# An antibody Fv against the strand and helix of an acylphosphatase

The target is an acylphosphatase from Motilimonas, a small enzyme that hydrolyses acyl phosphates. The site consists mainly of a β-strand and the helix beside it.

Target sequence: MAHIGVEVLVSGVVQGVGFRFFTTREAEKLEITGHVSNLADGDVRVEAYGDPANIKTLLAWLEHGPNSAKVAHLVAKEIPFKQVHAFTVE

Starting Fv: VH: EVQLVESGAEVKKPGASVKVSCKASGYTSTSLYSHWVRQAPGQRLEWMGWIDLDSGETKYSQKFQDRVTITRDTSASTAYMELSSLRSEDTAIYYCARGFNIEVEIDFLNLGDYFKYWGQGTLVTVSS VL: QSALTQPASVSGSPGQSITISCTGTSSDLGDDNSVSWFQQHPGKAPKLMLYDDSKRPSGVSSRFSGSKSGNTASLTISGLQAEDEADYYCSSETDDSRVVFGGGTKLTVL

Folding the sequences together gives this model.
């Protein structure tokens, strides 16, 4: 299956807990590109591009995130694929 | 955190029915299935059926389809399993199970149809 | 209801690797059929160890790995530990949207 893009919105105690750092590490292990960013409302946004099976693995990890996080809600939506070369923190 | 809490143990006579409840807490996803699995003492796991908690659609094991009914109460996040015409061989622990708590709007990435979280089990004893 | 075929028991010593097989028909356990693996300690509910043939949920040790070839799925436990002693079940989502479990395998750590 061709590579896809997803947008993930994560709410809870998810900022200031290493969420962006650990998400970057997981994405790199899975050959996923894109970025993770803190939003003004306290949520984290993940934009991820990659193989659908690897994206599914990343989503399952995001349910809990890093040990210091408390994920309350997670919504994933499809977005158009975009060719980017790394997974970064923004 | 996600927890599934089942109703208490039941003692029934042959020919009766039993209805076991499974109340979920900590779920925010609506794209979920609830599965029911039983295990007689010292025996293997047996799948009984699922309900799609969003649509109400059900699928039952061929073994149980004549006697099992799975329902849900969407307002209370509770699923129910009712088994009728009980026999002694229906003595078992009855488990509910649900998938990952992730709202995924992409069908082929859905994580709601797995056995990620389990209830504590409900012992149903069928005896004269 | 058909069952997937597992060996009744398997044993190993601490530190060794062991593999548990799970075999079904092509309609029960083929390329498009998602296999899961469960660990069950006495008196406890099953715990999901692997899903979609080889994926680990958060909190499951990388000592647990899975594979599927033809109509046989395999669970491998490396670096065997005493707490791995349990019953192990496979399951598969069949072509008709039902679920079938294997008969279970008792793992003994000697």
């Amino acid at each position: 299956m061709a590579h896809i893009g997803v947008e993930v919105l994560v709410s809870g105690v998810v900022q200031g807990v290493g969420f962006r750092f650990f998400t970057t590490r997981e994405a790199e292990k899975l050959e996923i590109t894109g970025h993770v960013s803190n939003l003004a409302d306290g949520d984290v946004r993940v934009e991820a591009y990659g193989d659908p099976a690897n994206i599914k693995t990343l989503l399952a990890w995001l349910e809990h995130g890093p040990n210091s996080a408390k994920v309350a809600h997670l919504v994933a939506k499809e977005i158009p694929f975009k060719q980017v070369h790394a997974f970064t923190v923004e | 955190e996600v927890q599934l809490v089942e109703s208490g143990a039941e003692v029934k006579k042959p020919g009766a029915s039993v209805k076991v409840s499974c109340k979920a807490s900590g779920y925010t996803s609506t794209s979920l299935y609830s599965h029911w699995v039983r295990q007689a003492p010292g025996q293997r796991l047996e799948w009984m059926g699922w309900i799609d908690l969003d649509s109400g659609e059900t699928k039952y094991s061929q073994k149980f389809q004549d006697r099992v009914t799975i329902t849900r109460d969407t307002s209370a996040s509770t699923a129910y399993m009712e088994l009728s015409s009980l026999r002694s061989e229906d003595t078992a622990i009855y488990y509910c199970a649900r998938g990952f708590n992730i709202e995924v709007e992409i069908d082929f990435l859905n994580l709601g149809d797995y056995f990620k979280y389990w209830g504590q089990g409900t012992l149903v004893t069928v005896s004269s | 209801q058909s069952a997937l075929t597992q060996p009744a028991s398997v044993s190993g010593s601490p530190g060794q690797s062991i593999t548990i097989s799970c075999t079904g028909t092509s309609s029960d356990l083929g390329d498009d059929n998602s296999v899961s693996w469960f660990q069950q300690h006495p008196g406890k509910a099953p715990k999901l160890m692997l899903y979609d043939d080889s994926k680990r949920p958060s909190g499951v040790s990388s000592r647990f790995s899975g594979s599927k070839s033809g109509n046989t799925a395999s669970l491998t436990i490396s670096g065997l530990q005493a707490e791995d002693e349990a019953d192990y079940y496979c399951s598969s989502e069949t072509d008709d949207s039902r679920v079938v479990f294997g008969g279970g395998t008792k793992l003994t750590v000697l």

All structures and binding effects here are computed predictions, and experiments might show otherwise. Numbering is sequential along each chain and follows no antibody scheme. Binder residues are marked VH or VL, and unmarked residues belong to the target.

At the start, CDR-H3 pairs its backbone with the strand at L74 and A76 and lays side chains along the helix from P52 to H64. CDR-H1 reaches H73, while CDR-L2 meets the helix around K56. Each candidate is made from, and compared with, the best design so far, called the template.

## CDR-H3 along the strand and helix

Candidate 1, with VH V104L and VH E105L, is likely neutral for binding, so the template stays. VH V104 rests against L59 and A76, which the larger leucine only grazes. VH L105 keeps the backbone hydrogen bond to A76 and the contact with K77, and adds V75. Nearby gains come with VH L109 losing I4, K56 and L59, so the effects may cancel.

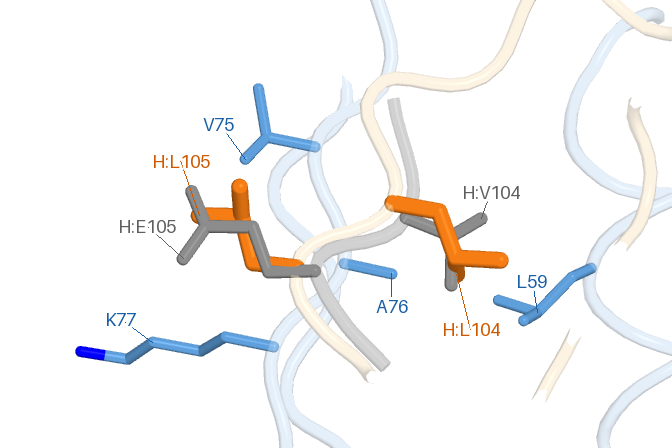
VH V104L and VH E105L beside L59, V75, A76 and K77, with old side chains gray, new ones orange and target residues blue. Throughout, dashed lines are the polar contacts of just the one model drawn; a bond that most other predictions lack is treated as absent in the text.

All told, candidate 2, with VH I102N and VH I106L, is predicted to bind far more weakly and is dropped. In the template, VH I102 lies against E63 and L74, and VH I106 against K77 and E78. The variant cannot be placed reliably. Burying a polar amide between helix and strand may be costly, but the two changes are not separated.

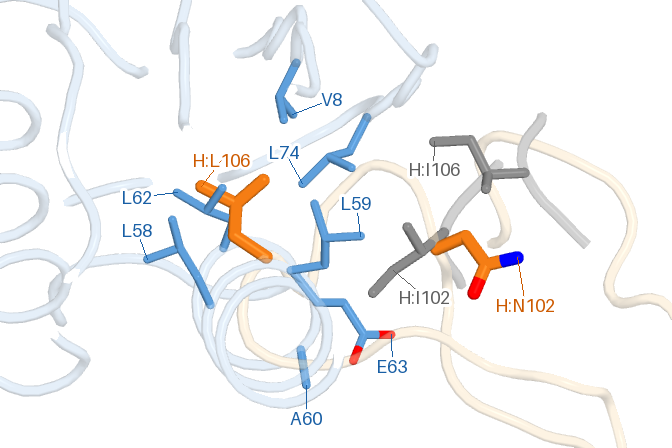
VH I102N and VH I106L overlaid on the template's pose, near L59, E63 and L74.

In candidate 3, with VH T28I and VH L111S, predicted recognition of the target is much poorer, and neither change is kept. Isoleucine lacks the hydroxyl with which VH T28 can hydrogen-bond to H73. Serine offers little of the nonpolar surface that VH L111 spreads over K56, L59 and A60. That lost cover is a plausible cause, although no dependable complex emerges to show it.

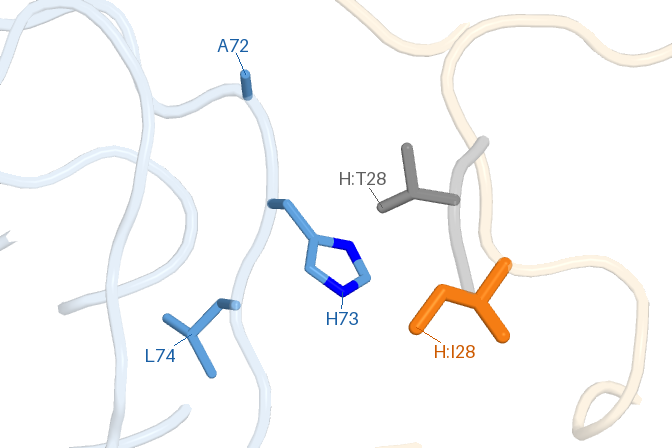
VH T28I overlaid on the template's pose, beside A72, H73 and L74.

Candidate 4 modifies the binder through VH V104L, VH E105Y and VH L111F, and its predicted affinity falls sharply. The template stands. The original residues touch both the strand (A76, K77) and the helix (K56, L59, A60), and every replacement is bulkier. This loop may struggle to accommodate them together, but with the binding mode uncertain, contacts cannot explain the result.

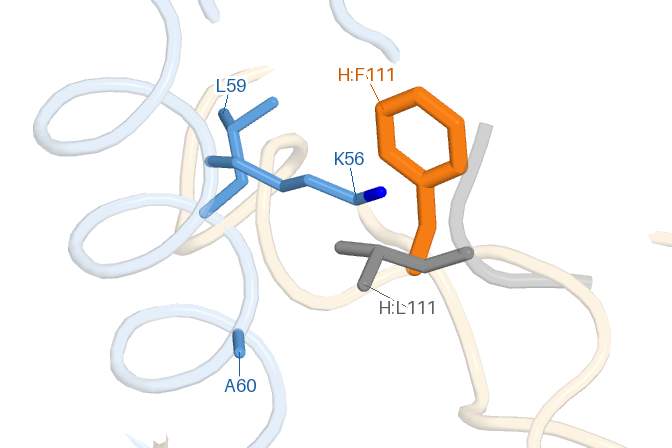
VH L111F overlaid on the template's pose, against K56, L59 and A60.

## The CDR-H3 tip and neighbouring CDR-L2

Candidate 5, with VH I106L and VL D52Y, is expected to lose much of its affinity and is set aside. VL D52 forms a salt bridge with K56 that neutral tyrosine cannot replace, while leucine shifts the branch point of the side chain lying on K77 and E78. No reliable pose results. Both candidates containing VH I106L fare badly, though each has another suspect.

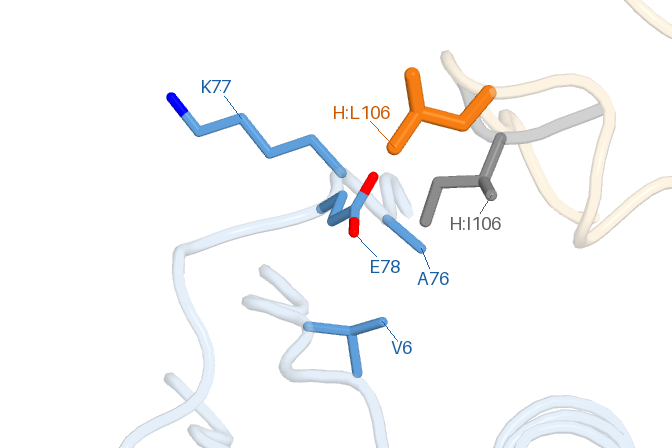
VH I106L with V6, A76, K77 and E78.

Candidate 6, combining VH F100P, VH V104L and VL D53V, is likely detrimental to binding and is not adopted. VH F100 covers A60 and E63, whereas the proline here only brushes E63. VH L104 again sits loosely by L59 and A76, and VL position 53 has no lasting contact either way. VH L111 also loses A60. Thinner helix coverage may contribute, but no single change can be blamed.

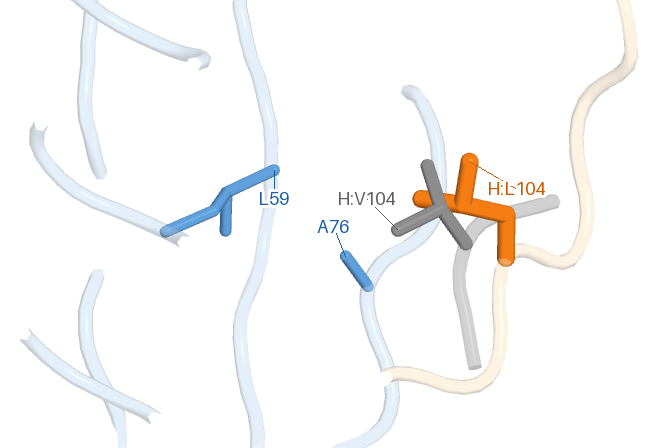
VH V104L beside L59 and A76.

Overall, candidate 7, with VH E103L and VH F108Y, is modelled as binding far more weakly, leaving the template in place. VH E103 pairs its backbone with L74 and A76 and leans on V75, while VH F108 meets I4 and P52. The variant finds no convincing placement. Leucine could make the same backbone bonds, so the lost charge, or a new hydroxyl in a nonpolar patch, may be responsible.

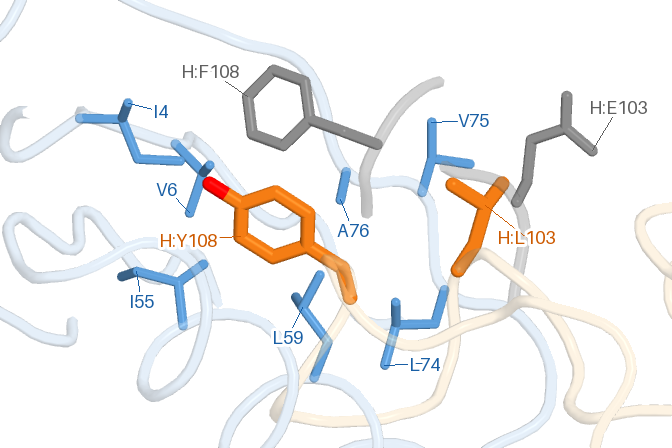
VH E103L and VH F108Y overlaid on the template's pose, near I4, L74, V75 and A76.

In candidate 8, with VH D107P and VH L111F, predicted recognition is better, and this becomes the template. VH position 107 has no steady target contact before or after, and VH F111 covers K56, L59 and A60 as leucine did. Around them, VH I102 gains L59, VH I106 gains A76, and VH E103 hydrogen-bonds to H73, while VH V104 and VH L109 give up some packing. Proline restricts backbone rotation, so it may favor a loop shape that suits the site.

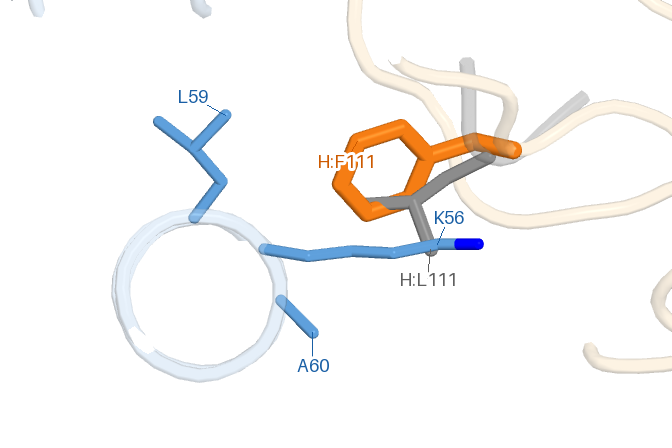
VH L111F against K56, L59 and A60.

## The helix face from K56 to E63

Candidate 9 introduces VL Y51G and VL D52F, and computed affinity falls steeply, so both are discarded. The framework residue VL Y51 lightly touches T57 and A60, and glycine loses that contact. VL F52 lies on K56, T57 and A60 but forfeits the salt bridge, and VL K55 loses its hydrogen bond to the A53 backbone. New aromatic packing apparently cannot repay the loss of both charge pair and tyrosine.

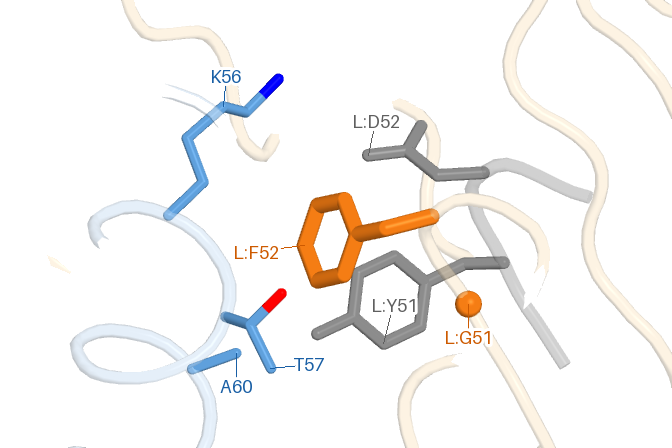
VL Y51G and VL D52F beside K56, T57 and A60.

Candidate 10, with VH N101G and VH N110S, is expected to lose a great deal of affinity and is not kept. Their respective backbone hydrogen bonds to E63 and K56 both survive, and only the packing of VH N101 on E63 disappears. This hardly explains so large a drop. Glycine may make the loop more flexible and thus costlier to order on binding.

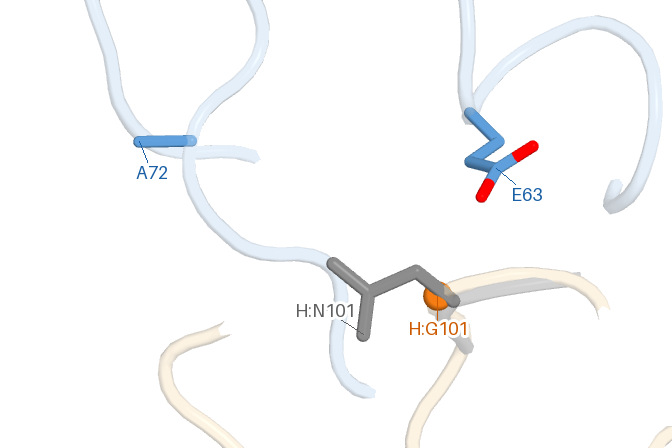
VH N101G with E63 and A72.

Candidate 11, pairing VH F111I with VL Y51V, is likely very detrimental to binding, and the template is unchanged. Both changes replace a ring with a smaller β-branched side chain, one over K56, L59 and A60 and the other near T57 and A60. The new contacts cannot be trusted, but the result suggests that hydrophobicity without a matching shape is insufficient here.

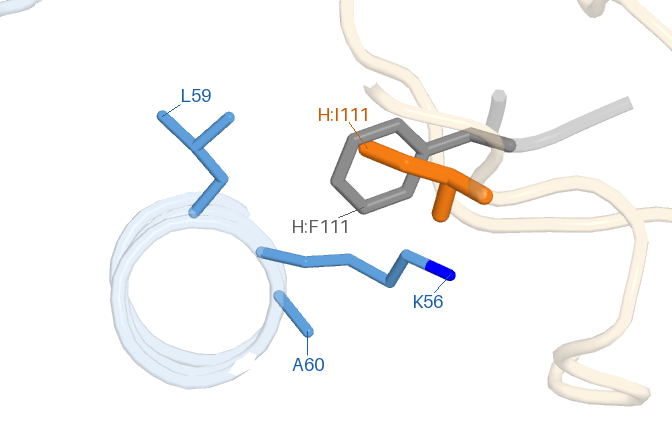
VH F111I against K56, L59 and A60.

## The strand edge and the contacts flanking it

All told, candidate 12, with VH V104L and VH E105Y, is predicted to bind more strongly and becomes the template. VH position 104 remains a marginal contact. VH Y105 lies across V75 as well as K77 and extends the backbone pairing from A76 to E78, although VH F100 loses E63. Tyrosine suits β-strands and can cover both valine and the aliphatic stem of lysine, which may explain the gain.

This design differs from candidate 4 only by VH D107P. In this background, therefore, a residue with no steady target contact makes a large predicted difference.

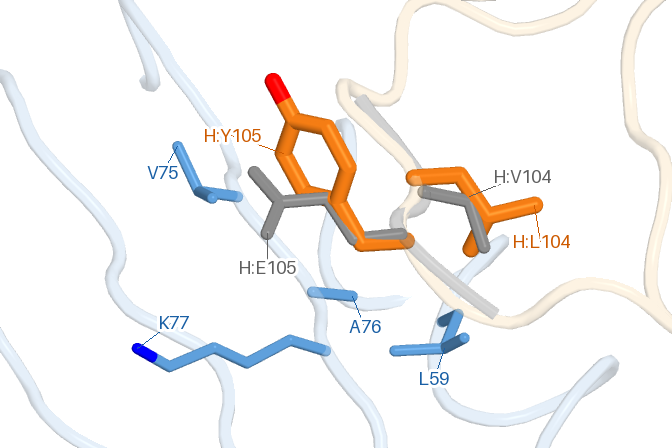
VH V104L and VH E105Y beside L59, V75, A76 and K77.

In candidate 13, with VH F111L and VL K55N, modelled recognition is poorer, and neither change carries forward. Leucine keeps K56 and L59 but loses A60, while VL position 55 only skims T57 with either side chain. Despite added packing elsewhere, VH N110 loses its backbone hydrogen bond to K56, suggesting a looser fit on the helix.

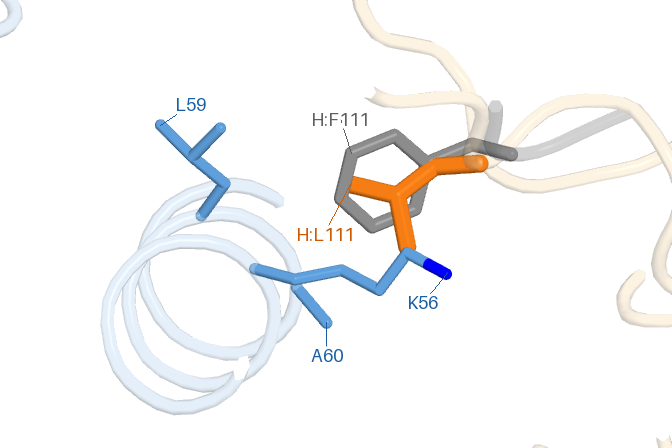
VH F111L against K56, L59 and A60.

Candidate 14 alters the binder through VH T28I, VH L32Q and VH F111L, and predicted affinity holds about steady, so the template stays. VH I28 gives up the contact with H73, and VH position 32 remains without a steady partner. This time VH L111 retains A60 along with K56 and L59. Leucine thus seems tolerable, pointing tentatively to VL K55N in candidate 13. Likewise, VH L111S now looks the likelier problem in candidate 3.

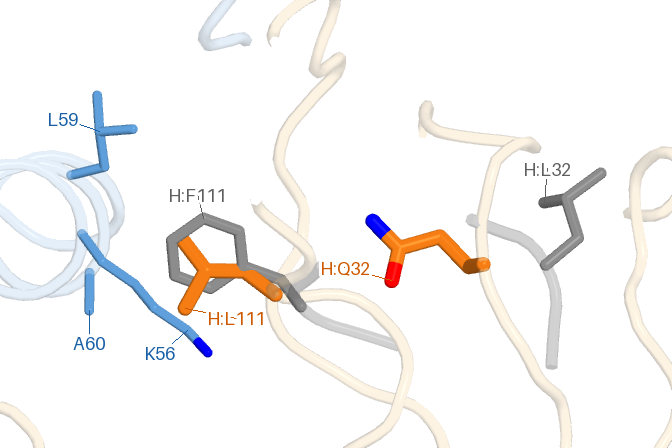
VH F111L and VH L32Q, with K56, L59 and A60.

Candidate 15, with VH Y105N and VL D31G, is expected to lose affinity heavily and is rejected. Asparagine merely grazes A76, losing tyrosine's packing on V75 and K77 and its backbone bonds to A76 and E78. VL position 31 has no stable contact in either form, so disrupted strand pairing is the more direct explanation. Even backbone bonds can depend on the side chain.

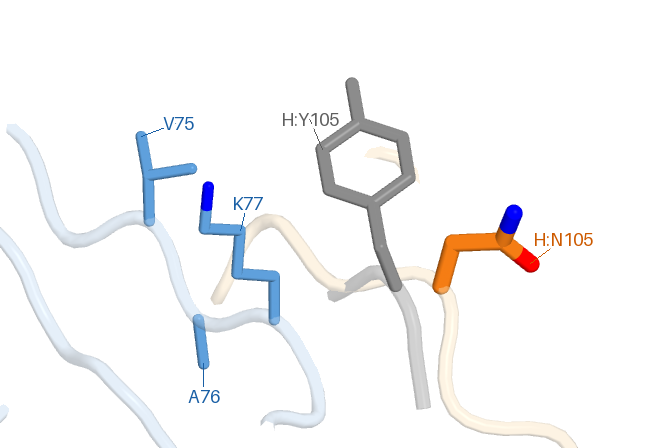
VH Y105N beside V75, A76 and K77.

Candidate 16, combining VH F100P, VL L29I and VL P57A, is likely beneficial for binding and becomes the template. VH position 100 trades contact with A60 for E63, and neither VL position engages the target steadily. VH D113 gains a salt bridge to K56, VH L109 reaches P52, and VH Y114 takes over A60 from VH F111, while some contacts with H73 are lost. The new charge pair may help, but credit cannot be assigned, particularly as VH F100P also appears in candidate 6.

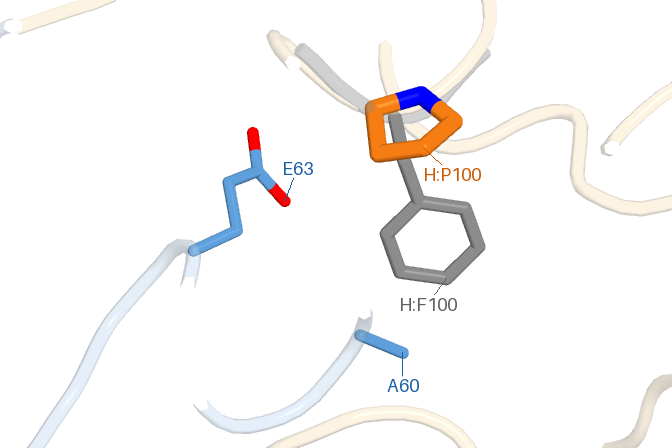
VH F100P beside A60 and E63.

## The whole interface

Candidate 16 is the best design overall, with a confidently modelled interface and far better predicted binding than the start. It carries VH F100P, VH V104L, VH E105Y, VH D107P, VH L111F, VL L29I and VL P57A.

Final Fv: VH: EVQLVESGAEVKKPGASVKVSCKASGYTSTSLYSHWVRQAPGQRLEWMGWIDLDSGETKYSQKFQDRVTITRDTSASTAYMELSSLRSEDTAIYYCARGPNIELYIPFLNFGDYFKYWGQGTLVTVSS VL: QSALTQPASVSGSPGQSITISCTGTSSDIGDDNSVSWFQQHPGKAPKLMLYDDSKRASGVSSRFSGSKSGNTASLTISGLQAEDEADYYCSSETDDSRVVFGGGTKLTVL

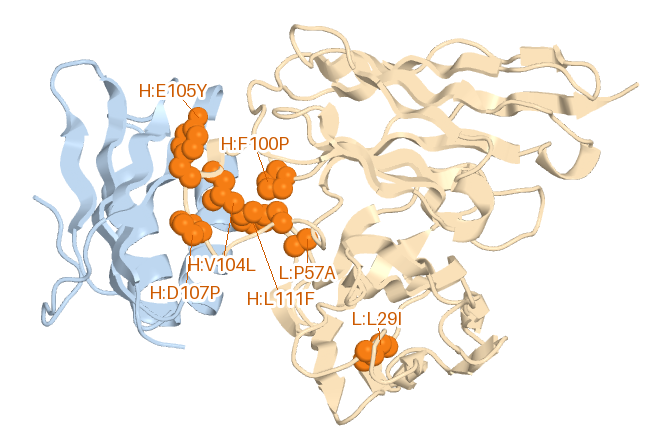
The final complex, with the target pale blue, the binder pale orange and side chains that differ from the start as orange spheres.

Along the strand, the predictions favor backbone pairing from VH E103 and VH Y105 to L74, A76 and E78. They prefer tyrosine over V75 and K77, provided proline occupies VH position 107. Nonpolar VH I102 and VH I106 flank this pairing and are best retained.

On the helix, they favor phenylalanine or leucine at VH position 111, together with complementary charges: an acidic partner for K56 (VL D52 initially, VH D113 finally), and VH K116 opposite E63, which also hydrogen-bonds to VH N101 and VH Y117.

They disfavor designs with small polar residues at VH positions 102, 105 or 111, glycine at VH position 101, aromatics replacing VL D52, or small residues replacing VL Y51. Each of these comes with other changes, so they are cautions to weigh in the context of the whole binder.